# Designing a minibinder for coiled-coil-helix-coiled-coil-helix domain-containing protein 7

Target, from Laurasiatheria: MPMVARRLRDPDINPCLSESDASTRCMDENNYDRERCSTYFLKYKNCRKFWNSIMVQRRQNGVTPSMPTAAERDEILGSMGKMPY

Starting binder: PSEPDKMIEAVDDASSMEDLLKFIKENGAPEMSEDDLKDYFDEISISELKSMVKKFLKKLKKKNITSAKSVRKALRDYLIVLADQLKIFRSQ

This is the structural model for those sequences.
């Protein structure tokens, strides 16, 4: 099995990879002052909430994989017209 | 020794996941229950979790973030995100 660290870097597994990277980058650039990076942490949190809700709906409907892949997420976001996070 | 060095040594000395999660609670995530921590970190091995935490502490040392208060605060923010990301494997 691939290591957890490698799996978390896979955009087909981790739906909020770019958002978590953005928060990490902000912290690295601001001497780990969380208050300066609060918008990035909020965006990550909202990203996780949104895709978890989609994953739950897909799982209930028997869709596999339940967490949408990167390509599937692009299609879903494109259909919405407005970013949900 | 600096605070990150003390913490790296403590992480190395942990002989079980229970010991490592106790360290994590005391130094990074005091508001999380031990049961929540066990749940969040169920998908990662002790050796891999040690590696991730030590790597982060070494990064703080390199950036001269070495006071006890600063290190614990930074570690808390890191661990909260890591724990949440690990939930991805539990939710599928």
């Amino acid at each position: 099995m691939p290591m957890v660290a490698r799996r978390l870097r896979d955009p087909d597994i981790n739906p909020c990879l770019s958002e978590s990277d953005a928060s990490t980058r902000c912290m690295d650039e601001n001497n780990y002052d969380r208050e300066r990076c609060s918008t990035y942490f909020l965006k990550y949190k909202n990203c996780r909430k949104f895709w978890n809700s989609i994953m739950v709906q897909r799982r209930q409907n028997g869709v596999t994989p339940s967490m949408p892949t990167a390509a599937e997420r692009d299609e879903i976001l494109g259909s919405m017209g407005k970013m949900p996070y | 020794p600096s605070e990150p060095d003390k913490m790296i040594e403590a992480v190395d000395d942990a002989s079980s996941m229970e010991d490592l999660l106790k360290f994590i609670k005391e130094n990074g995530a005091p508001e999380m229950s031990e049961d929540d921590l066990k749940d969040y970190f169920d998908e990662i091995s002790i050796s891999e979790l040690k590696s991730m935490v030590k790597k982060f502490l070494k990064k703080l040392k390199k950036k001269n973030i070495t006071s006890a208060k600063s290190v614990r605060k930074a570690l808390r923010d890191y661990l909260i995100v890591l724990a949440d990301q690990l939930k991805i494997f539990r939710s599928q």

Every structure and binding effect here is computed; none is measured.

## Glutamate 48 to tyrosine, aspartate 84 to glutamine

The starting binder is the first incumbent, the design to beat. Its Glu48 (helix 4) hydrogen-bonds to the backbone of target Val4 and Ala5. Its Asp84 (helix 5) hydrogen-bonds to target Tyr44 and salt-bridges target Arg48. Does predicted binding rise after these swaps?

No, it falls sharply. The binder shifts, Tyr48 merely rests against target Pro2 and Ala5, and Gln84 grazes its old partners. Losing two polar anchors probably explains the drop.

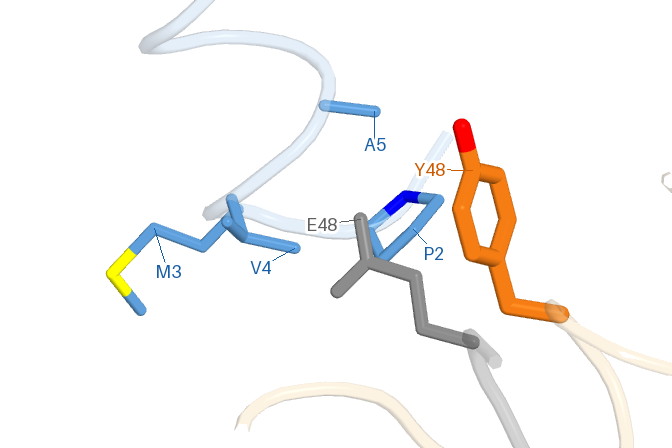
Glutamate 48 to tyrosine beside target Pro2 through Ala5, with the old side chain gray, the new orange and the target blue. Throughout, dashed lines are the polar contacts of just the one model drawn; some don't hold up in repeat predictions, and the text doesn't count them.

## Glutamate 48 to asparagine, lysine 59 to tryptophan, serine 91 to tyrosine

Besides Glu48, this trial alters Lys59 (helix 4), which bonds to target Asp28 and Tyr32, and Ser91 (helix 5), which touches target Met55. Would you keep the variant?

Drop it; predicted binding suffers badly. No reliable bound arrangement emerges, so the cause cannot be traced.

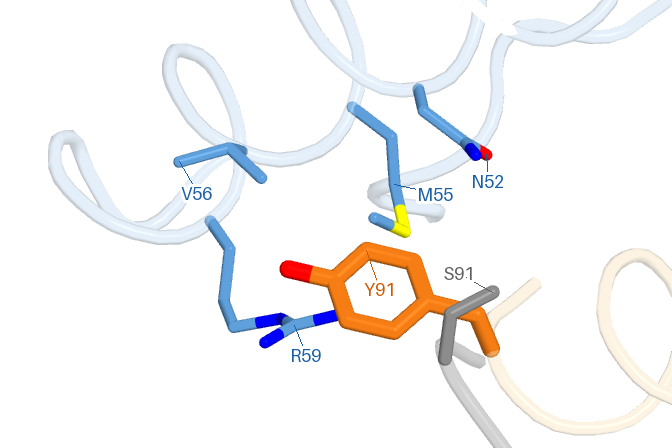
Serine 91 to tyrosine, overlaid on the incumbent's pose, near target Met55 and Arg59.

## Phenylalanine 56 to alanine, leucine 60 to isoleucine, aspartate 84 to serine

Phe56 and Leu60 (helix 4) lie against target Tyr32, while Asp84 holds target Tyr44 and Arg48. Would these swaps strengthen the modelled grip?

No, they weaken it. Ile60 still meets target Tyr32, but Ala56 loses touch, Ser84 forms no salt bridge, and the binder shifts. Both shortened side chains may contribute.

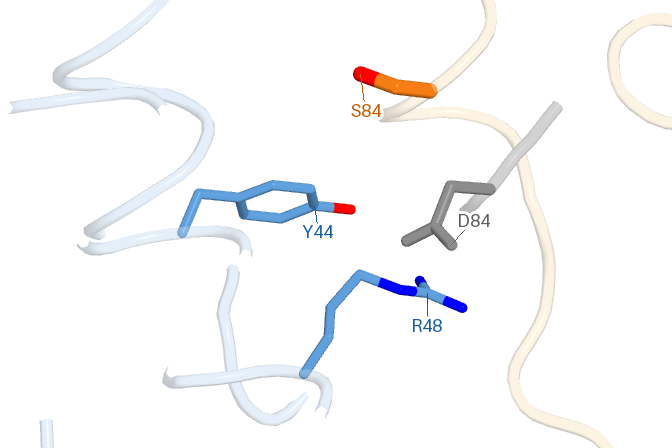
Aspartate 84 to serine beside target Tyr44 and Arg48.

## Methionine 52 to tryptophan, aspartate 77 to glutamate, glutamine 85 to asparagine

Met52 (helix 4) covers target Val4 and Ala5. On helix 5, Asp77 salt-bridges target Arg34 and Gln85 hydrogen-bonds to target Ser20. How does predicted binding strength respond?

It decreases greatly, and the binder's placement becomes uncertain. Crowding by tryptophan is one untested possibility.

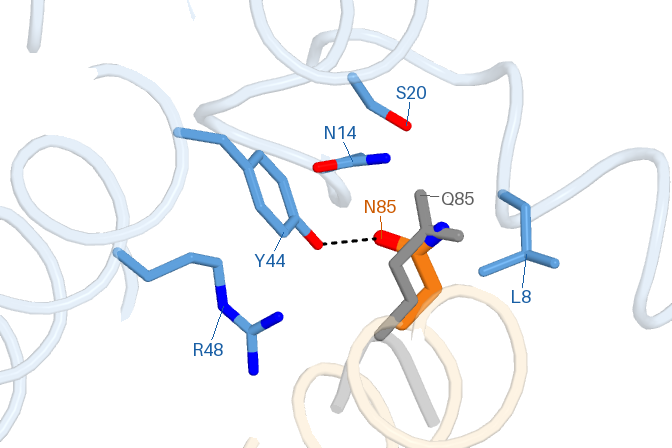
Glutamine 85 to asparagine near target Leu8 and Ser20.

## Glutamate 43 to aspartate, lysine 59 to proline

Glu43, in a loop, brushes target Val4; Lys59 pairs with target Asp28. Does predicted binding rise?

No, it plunges, leaving no dependable model of the complex. Proline lacks the backbone hydrogen a helix needs and may disrupt helix 4.

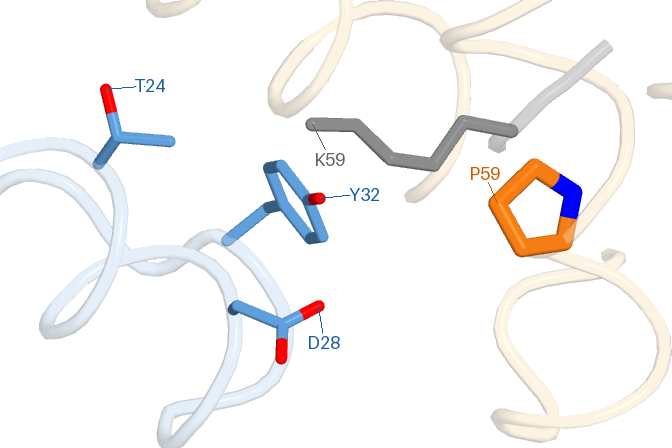
Lysine 59 to proline near target Asp28 and Tyr32.

## Aspartate 77 to tryptophan, glutamine 85 to tyrosine, isoleucine 88 to aspartate

Asp77 and Gln85 bond to target Arg34 and Ser20, and Ile88 (helix 5) nestles against target Ile13, Asn14 and Arg48. Keep or drop?

Drop it; predicted binding suffers. Both aromatic rings find packing and Asp88 salt-bridges target Arg48, but the bonds to target Arg34 and Ser20 vanish. A charge may also suit position 88 poorly.

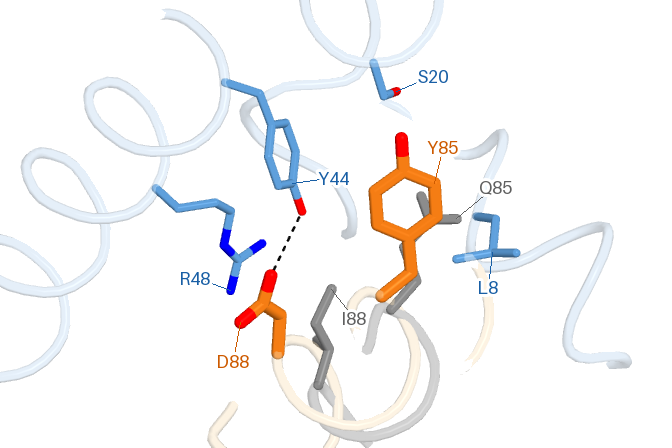
Isoleucine 88 to aspartate and glutamine 85 to tyrosine, with the old binder overlaid on the new pose, near target Leu8, Ser20, Tyr44 and Arg48.

## Lysine 63 to glutamine, aspartate 77 to asparagine, lysine 87 to leucine

Lys63 (helix 4) hydrogen-bonds to the backbone of target Asp28, Asp77 pairs with target Arg34, and Lys87 (helix 5) skims target Arg48. Would the modelled grip tighten?

No, it loosens. Gln63 and Leu87 hardly reach the target, and Asn77 trades the salt bridge for a hydrogen bond. Weaker polar attraction is a plausible cause.

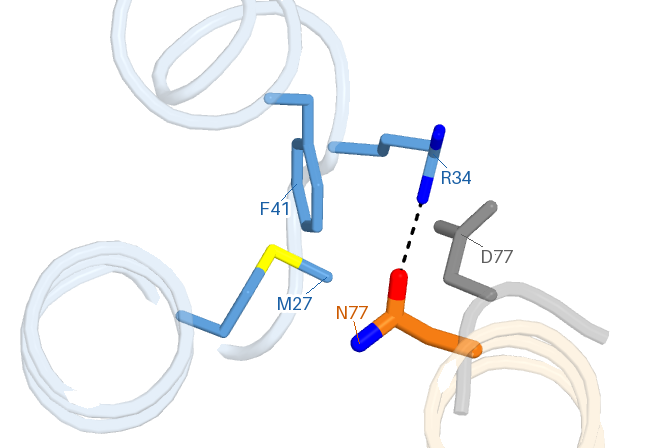
Aspartate 77 to asparagine among target Met27, Arg34 and Phe41.

## Serine 70 to arginine, lysine 73 to tryptophan, isoleucine 88 to leucine

Ser70 and Lys73 (helix 5) make no lasting target contact; Ile88 touches target Ile13, Asn14 and Arg48. What happens to predicted binding strength?

It increases, and this variant becomes the incumbent. Arg70 reaches the backbone of target Asn31, Leu88 fits against target Asn14, Pro15 and Arg48, and Trp73 stays unengaged. The added hydrogen bond or leucine's different branching could be responsible.

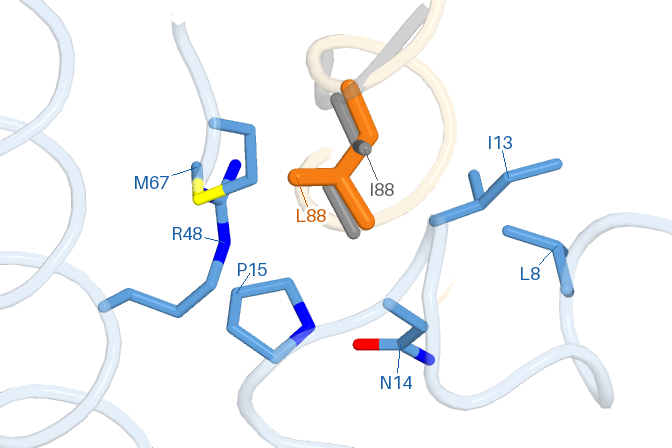
Isoleucine 88 to leucine near target Ile13, Asn14, Pro15 and Arg48.

## Leucine 60 to methionine, arginine 70 to lysine

Leu60 leans on target Tyr32, and Arg70 bonds to target Asn31. Does predicted binding rise?

No, it stays about flat, so the incumbent remains. Met60 preserves the packing and Lys70 the hydrogen bond, suggesting that both positions accept similar chemistry.

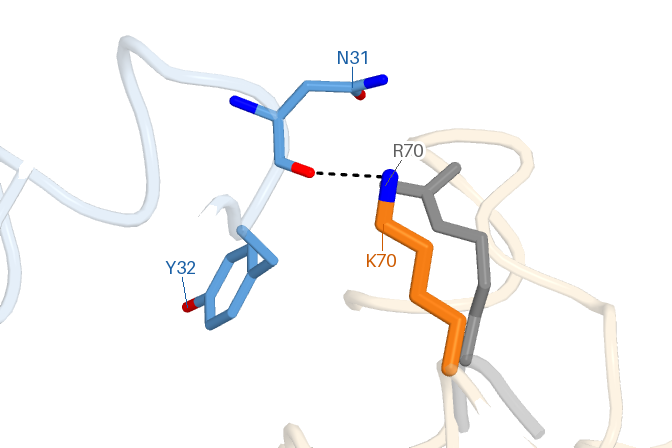
Arginine 70 to lysine beside target Asn31 and Tyr32.

## Arginine 70 to aspartate, aspartate 84 to glutamate

Arg70 holds the backbone of target Asn31; Asp84 links target Tyr44 and Arg48. Would you keep this variant?

Drop it; predicted binding declines. Asp70, short and unable to donate a hydrogen bond, disengages. Glu84 retains the salt bridge but misses target Tyr44, so length seems to matter alongside charge.

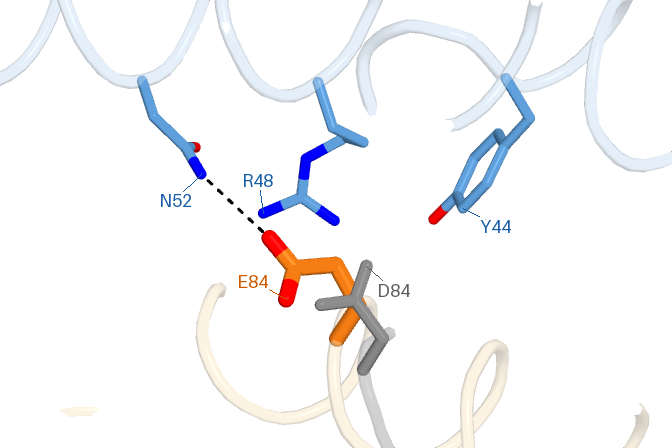
Aspartate 84 to glutamate near target Tyr44 and Arg48.

## Lysine 59 to histidine, leucine 88 to arginine

Lys59 salt-bridges target Asp28, and Leu88 adjoins target Asn14, Pro15 and Arg48. Would these swaps strengthen the predicted grip?

No, they weaken it severely, and no convincing placement remains. Arg88 might be repelled by target Arg48, though histidine could share the blame.

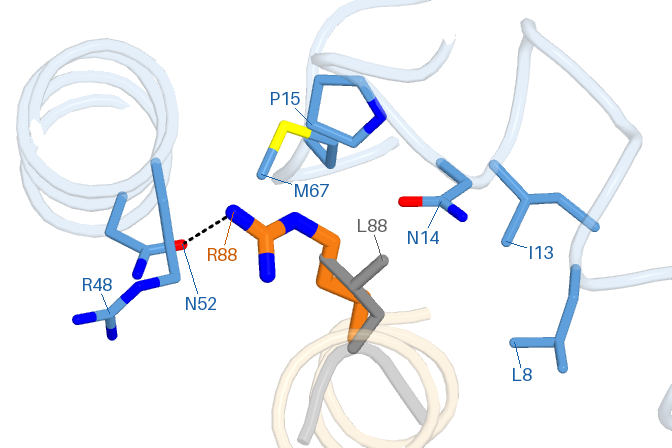
Leucine 88 to arginine near target Asn14, Pro15 and Arg48.

## Lysine 59 to leucine, aspartate 77 to tryptophan, phenylalanine 89 to tyrosine

Lys59 and Asp77 pair with target Asp28 and Arg34. Phe89 (helix 5) sits among target Val4, Arg7, Leu8 and Ile13. What is the impact on predicted binding strength?

It is essentially unaffected, and the incumbent stands. Both salt bridges go, but binder Lys63 forms one with target Asp28, and Trp77 engages target Ser23, Phe41 and Tyr44, perhaps compensating. Tyr89 keeps most of the old contacts.

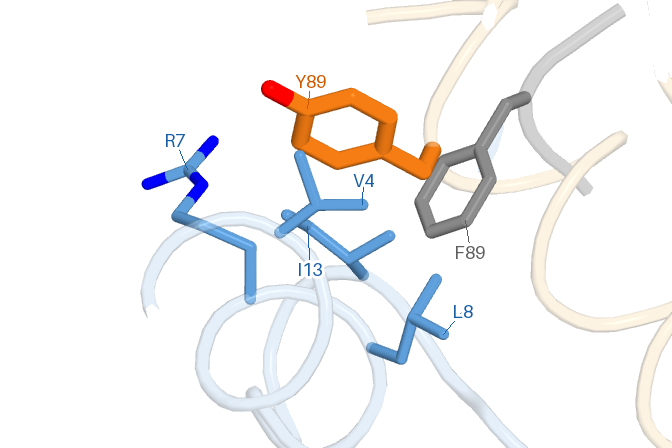
Phenylalanine 89 to tyrosine among target Val4, Arg7, Leu8 and Ile13.

## Leucine 88 to isoleucine, phenylalanine 89 to tyrosine

These neighbors cover the target from Val4 to Pro15, with Leu88 also touching target Arg48. Does predicted binding rise?

No, it falls steeply. Tyr89 keeps the same partners, while Ile88 leaves target Asn14 for Met55 and Met67, and binder Glu48 loses a hydrogen bond. Tyr89 appeared in the previous, neutral trial, so suspicion leans toward isoleucine, without proof.

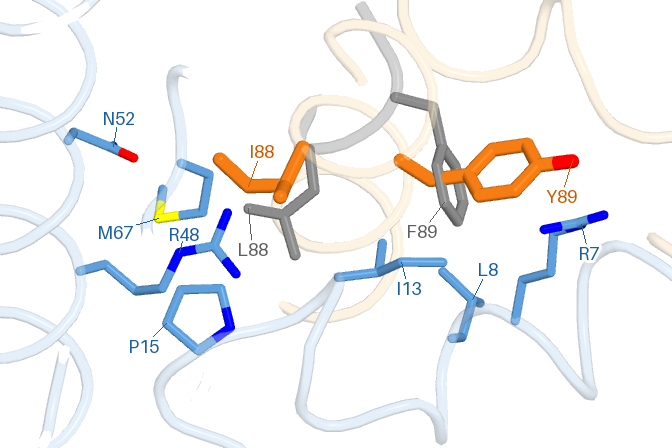
Leucine 88 to isoleucine and phenylalanine 89 to tyrosine near target Leu8, Ile13, Pro15 and Arg48.

## Valine 81 to isoleucine, leucine 86 to tryptophan, leucine 88 to phenylalanine

Along helix 5, Val81 meets target Phe41 and Tyr44, Leu86 grazes target Val4, and Leu88 abuts target Pro15. Keep or drop?

Drop it; predicted binding suffers heavily, with no trustworthy complex. Three larger side chains may overfill this face.

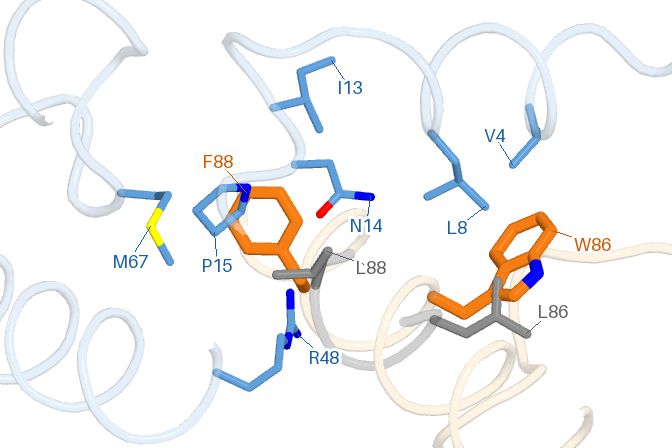
Leucine 88 to phenylalanine and leucine 86 to tryptophan near target Val4, Asn14, Pro15 and Arg48.

## Lysine 59 to arginine, phenylalanine 89 to leucine

Lys59 bonds to target Asp28 and Tyr32; Phe89 contacts target Val4, Arg7, Leu8 and Ile13. Would the modelled grip strengthen?

Yes, it strengthens, making this the incumbent. Binder Arg59 keeps the salt bridge, and Leu89 retains all its partners but target Ile13. Binder Glu43 gains a salt bridge to target Arg7, while Met52 and Leu86 close on target Val4. The smaller leucine may let this region settle, although neither swap is tested alone.

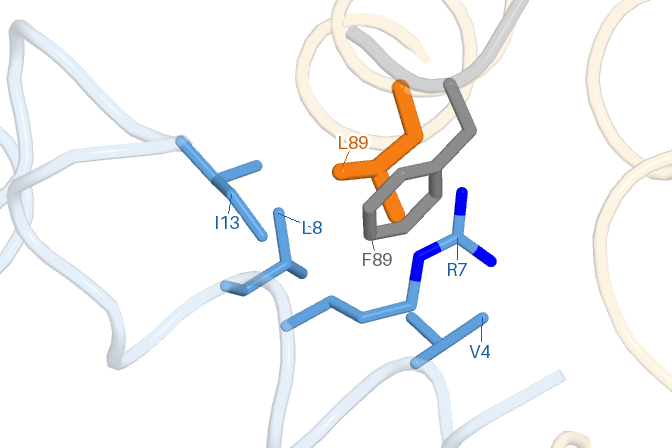
Phenylalanine 89 to leucine among target Val4, Arg7, Leu8 and Ile13.

## Aspartate 77 to lysine, aspartate 84 to glutamate, leucine 89 to valine

The aspartates pair with target Arg34 and Arg48, and Leu89 touches target Val4, Arg7 and Leu8. How does predicted binding strength change?

It decreases. Lys77 cannot pair with target Arg34, Glu84 again misses target Tyr44, and Val89 loses target Val4. Any of these could contribute.

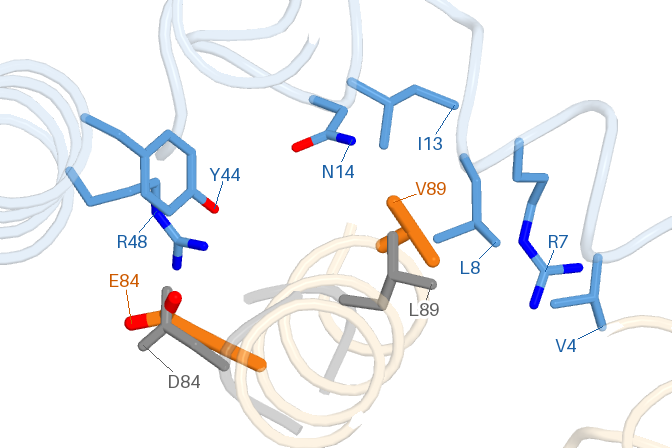
Leucine 89 to valine and aspartate 84 to glutamate near target Val4, Leu8, Tyr44 and Arg48.

## Valine 81 to isoleucine, glutamine 85 to glutamate

Val81 rests on target Phe41 and Tyr44; Gln85 contacts target Leu8 and Ser20. Does predicted binding rise?

No, it falls. Those contacts survive and Glu85 adds a hydrogen bond to target Asn14, so the contacts leave the decline unexplained. Burying an unpaired charge is one possible cost.

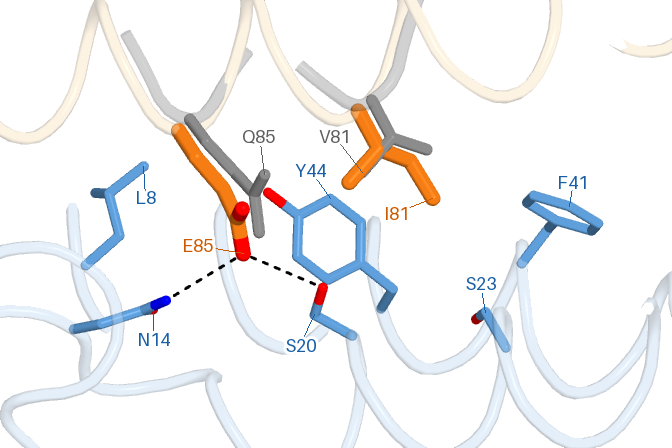
Glutamine 85 to glutamate and valine 81 to isoleucine near target Asn14, Ser20, Phe41 and Tyr44.

## Glutamate 48 to methionine, arginine 70 to serine, aspartate 77 to tryptophan

These residues bond, respectively, to target Val4 and Ala5, Asn31, and Arg34. Would you keep the variant?

Drop it; predicted binding worsens. Trp77 packs broadly, but Met48 touches only target Met1 and Ser70 scarcely makes contact. Since Trp77 was tolerated once, the lost hydrogen bonds to the target backbone are likelier causes.

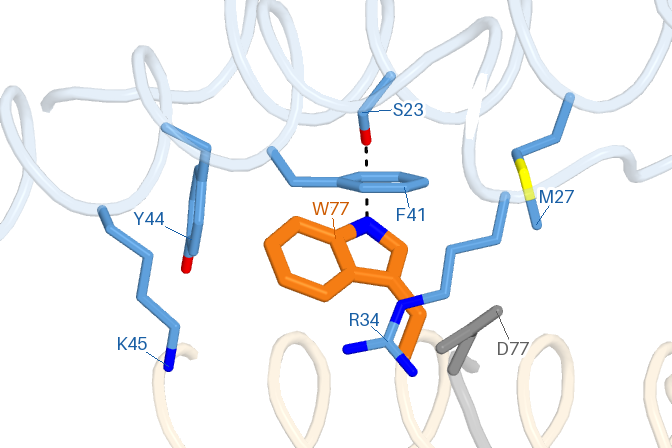
Aspartate 77 to tryptophan near target Ser23, Arg34, Phe41 and Tyr44.

## Isoleucine 44 to methionine, glutamate 48 to aspartate, phenylalanine 56 to tyrosine

Ile44, in a loop, touches target Val4, Glu48 bonds to the backbone there, and Phe56 lies on target Tyr32. Would the predicted grip strengthen?

No, it weakens. Met44 keeps its contact, but Tyr56 nearly loses target Tyr32 and Asp48 forfeits the hydrogen bonds, probably for lack of reach.

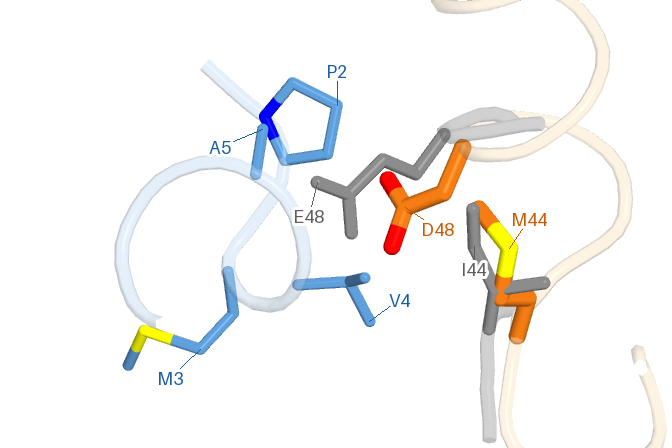
Glutamate 48 to aspartate and isoleucine 44 to methionine beside target Pro2 through Ala5.

## What the target wants

The best design carries serine 70 to arginine, lysine 73 to tryptophan, isoleucine 88 to leucine, lysine 59 to arginine and phenylalanine 89 to leucine. It is predicted to bind better than the start, with a confidently modelled interface.

Final binder: PSEPDKMIEAVDDASSMEDLLKFIKENGAPEMSEDDLKDYFDEISISELKSMVKKFLKRLKKKNITSAKRVRWALRDYLIVLADQLKLLRSQ

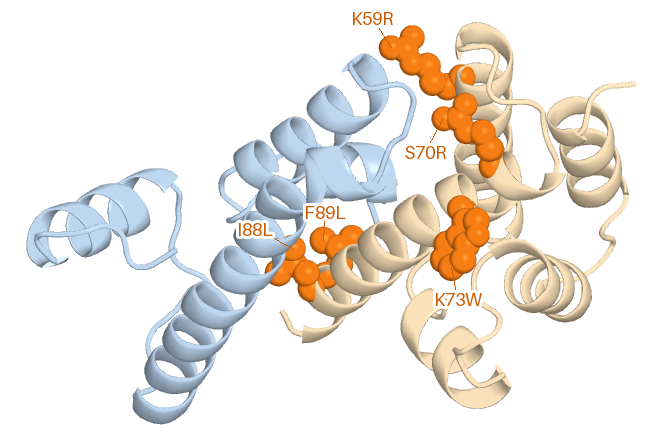
The final complex, with the target pale blue, the binder pale orange and changed side chains as orange spheres.

Because swaps always come in groups, single-position preferences are inferences. The predictions favor two acids of particular lengths: Glu48 for the backbone of target Val4 and Ala5, and Asp84 for target Tyr44 and Arg48. Every variant replacing either fares worse, as does every one replacing neutral Gln85 beside target Ser20.

They also favor moderately sized nonpolar residues: Leu88 by target Pro15, Met52 and Leu89 by target Val4, and Val81 on target Phe41 and Tyr44. Around target Tyr32, they favor Phe56 and leucine or methionine at 60. Long basic side chains suit positions 59 and 63, near target Asp28, and position 70, near target Asn31. Asp77 pairs with target Arg34, though tryptophan can be tolerated there.

The predictions argue against proline in helix 4, charged or aromatic residues at 88, and giving up polar anchors merely for extra packing.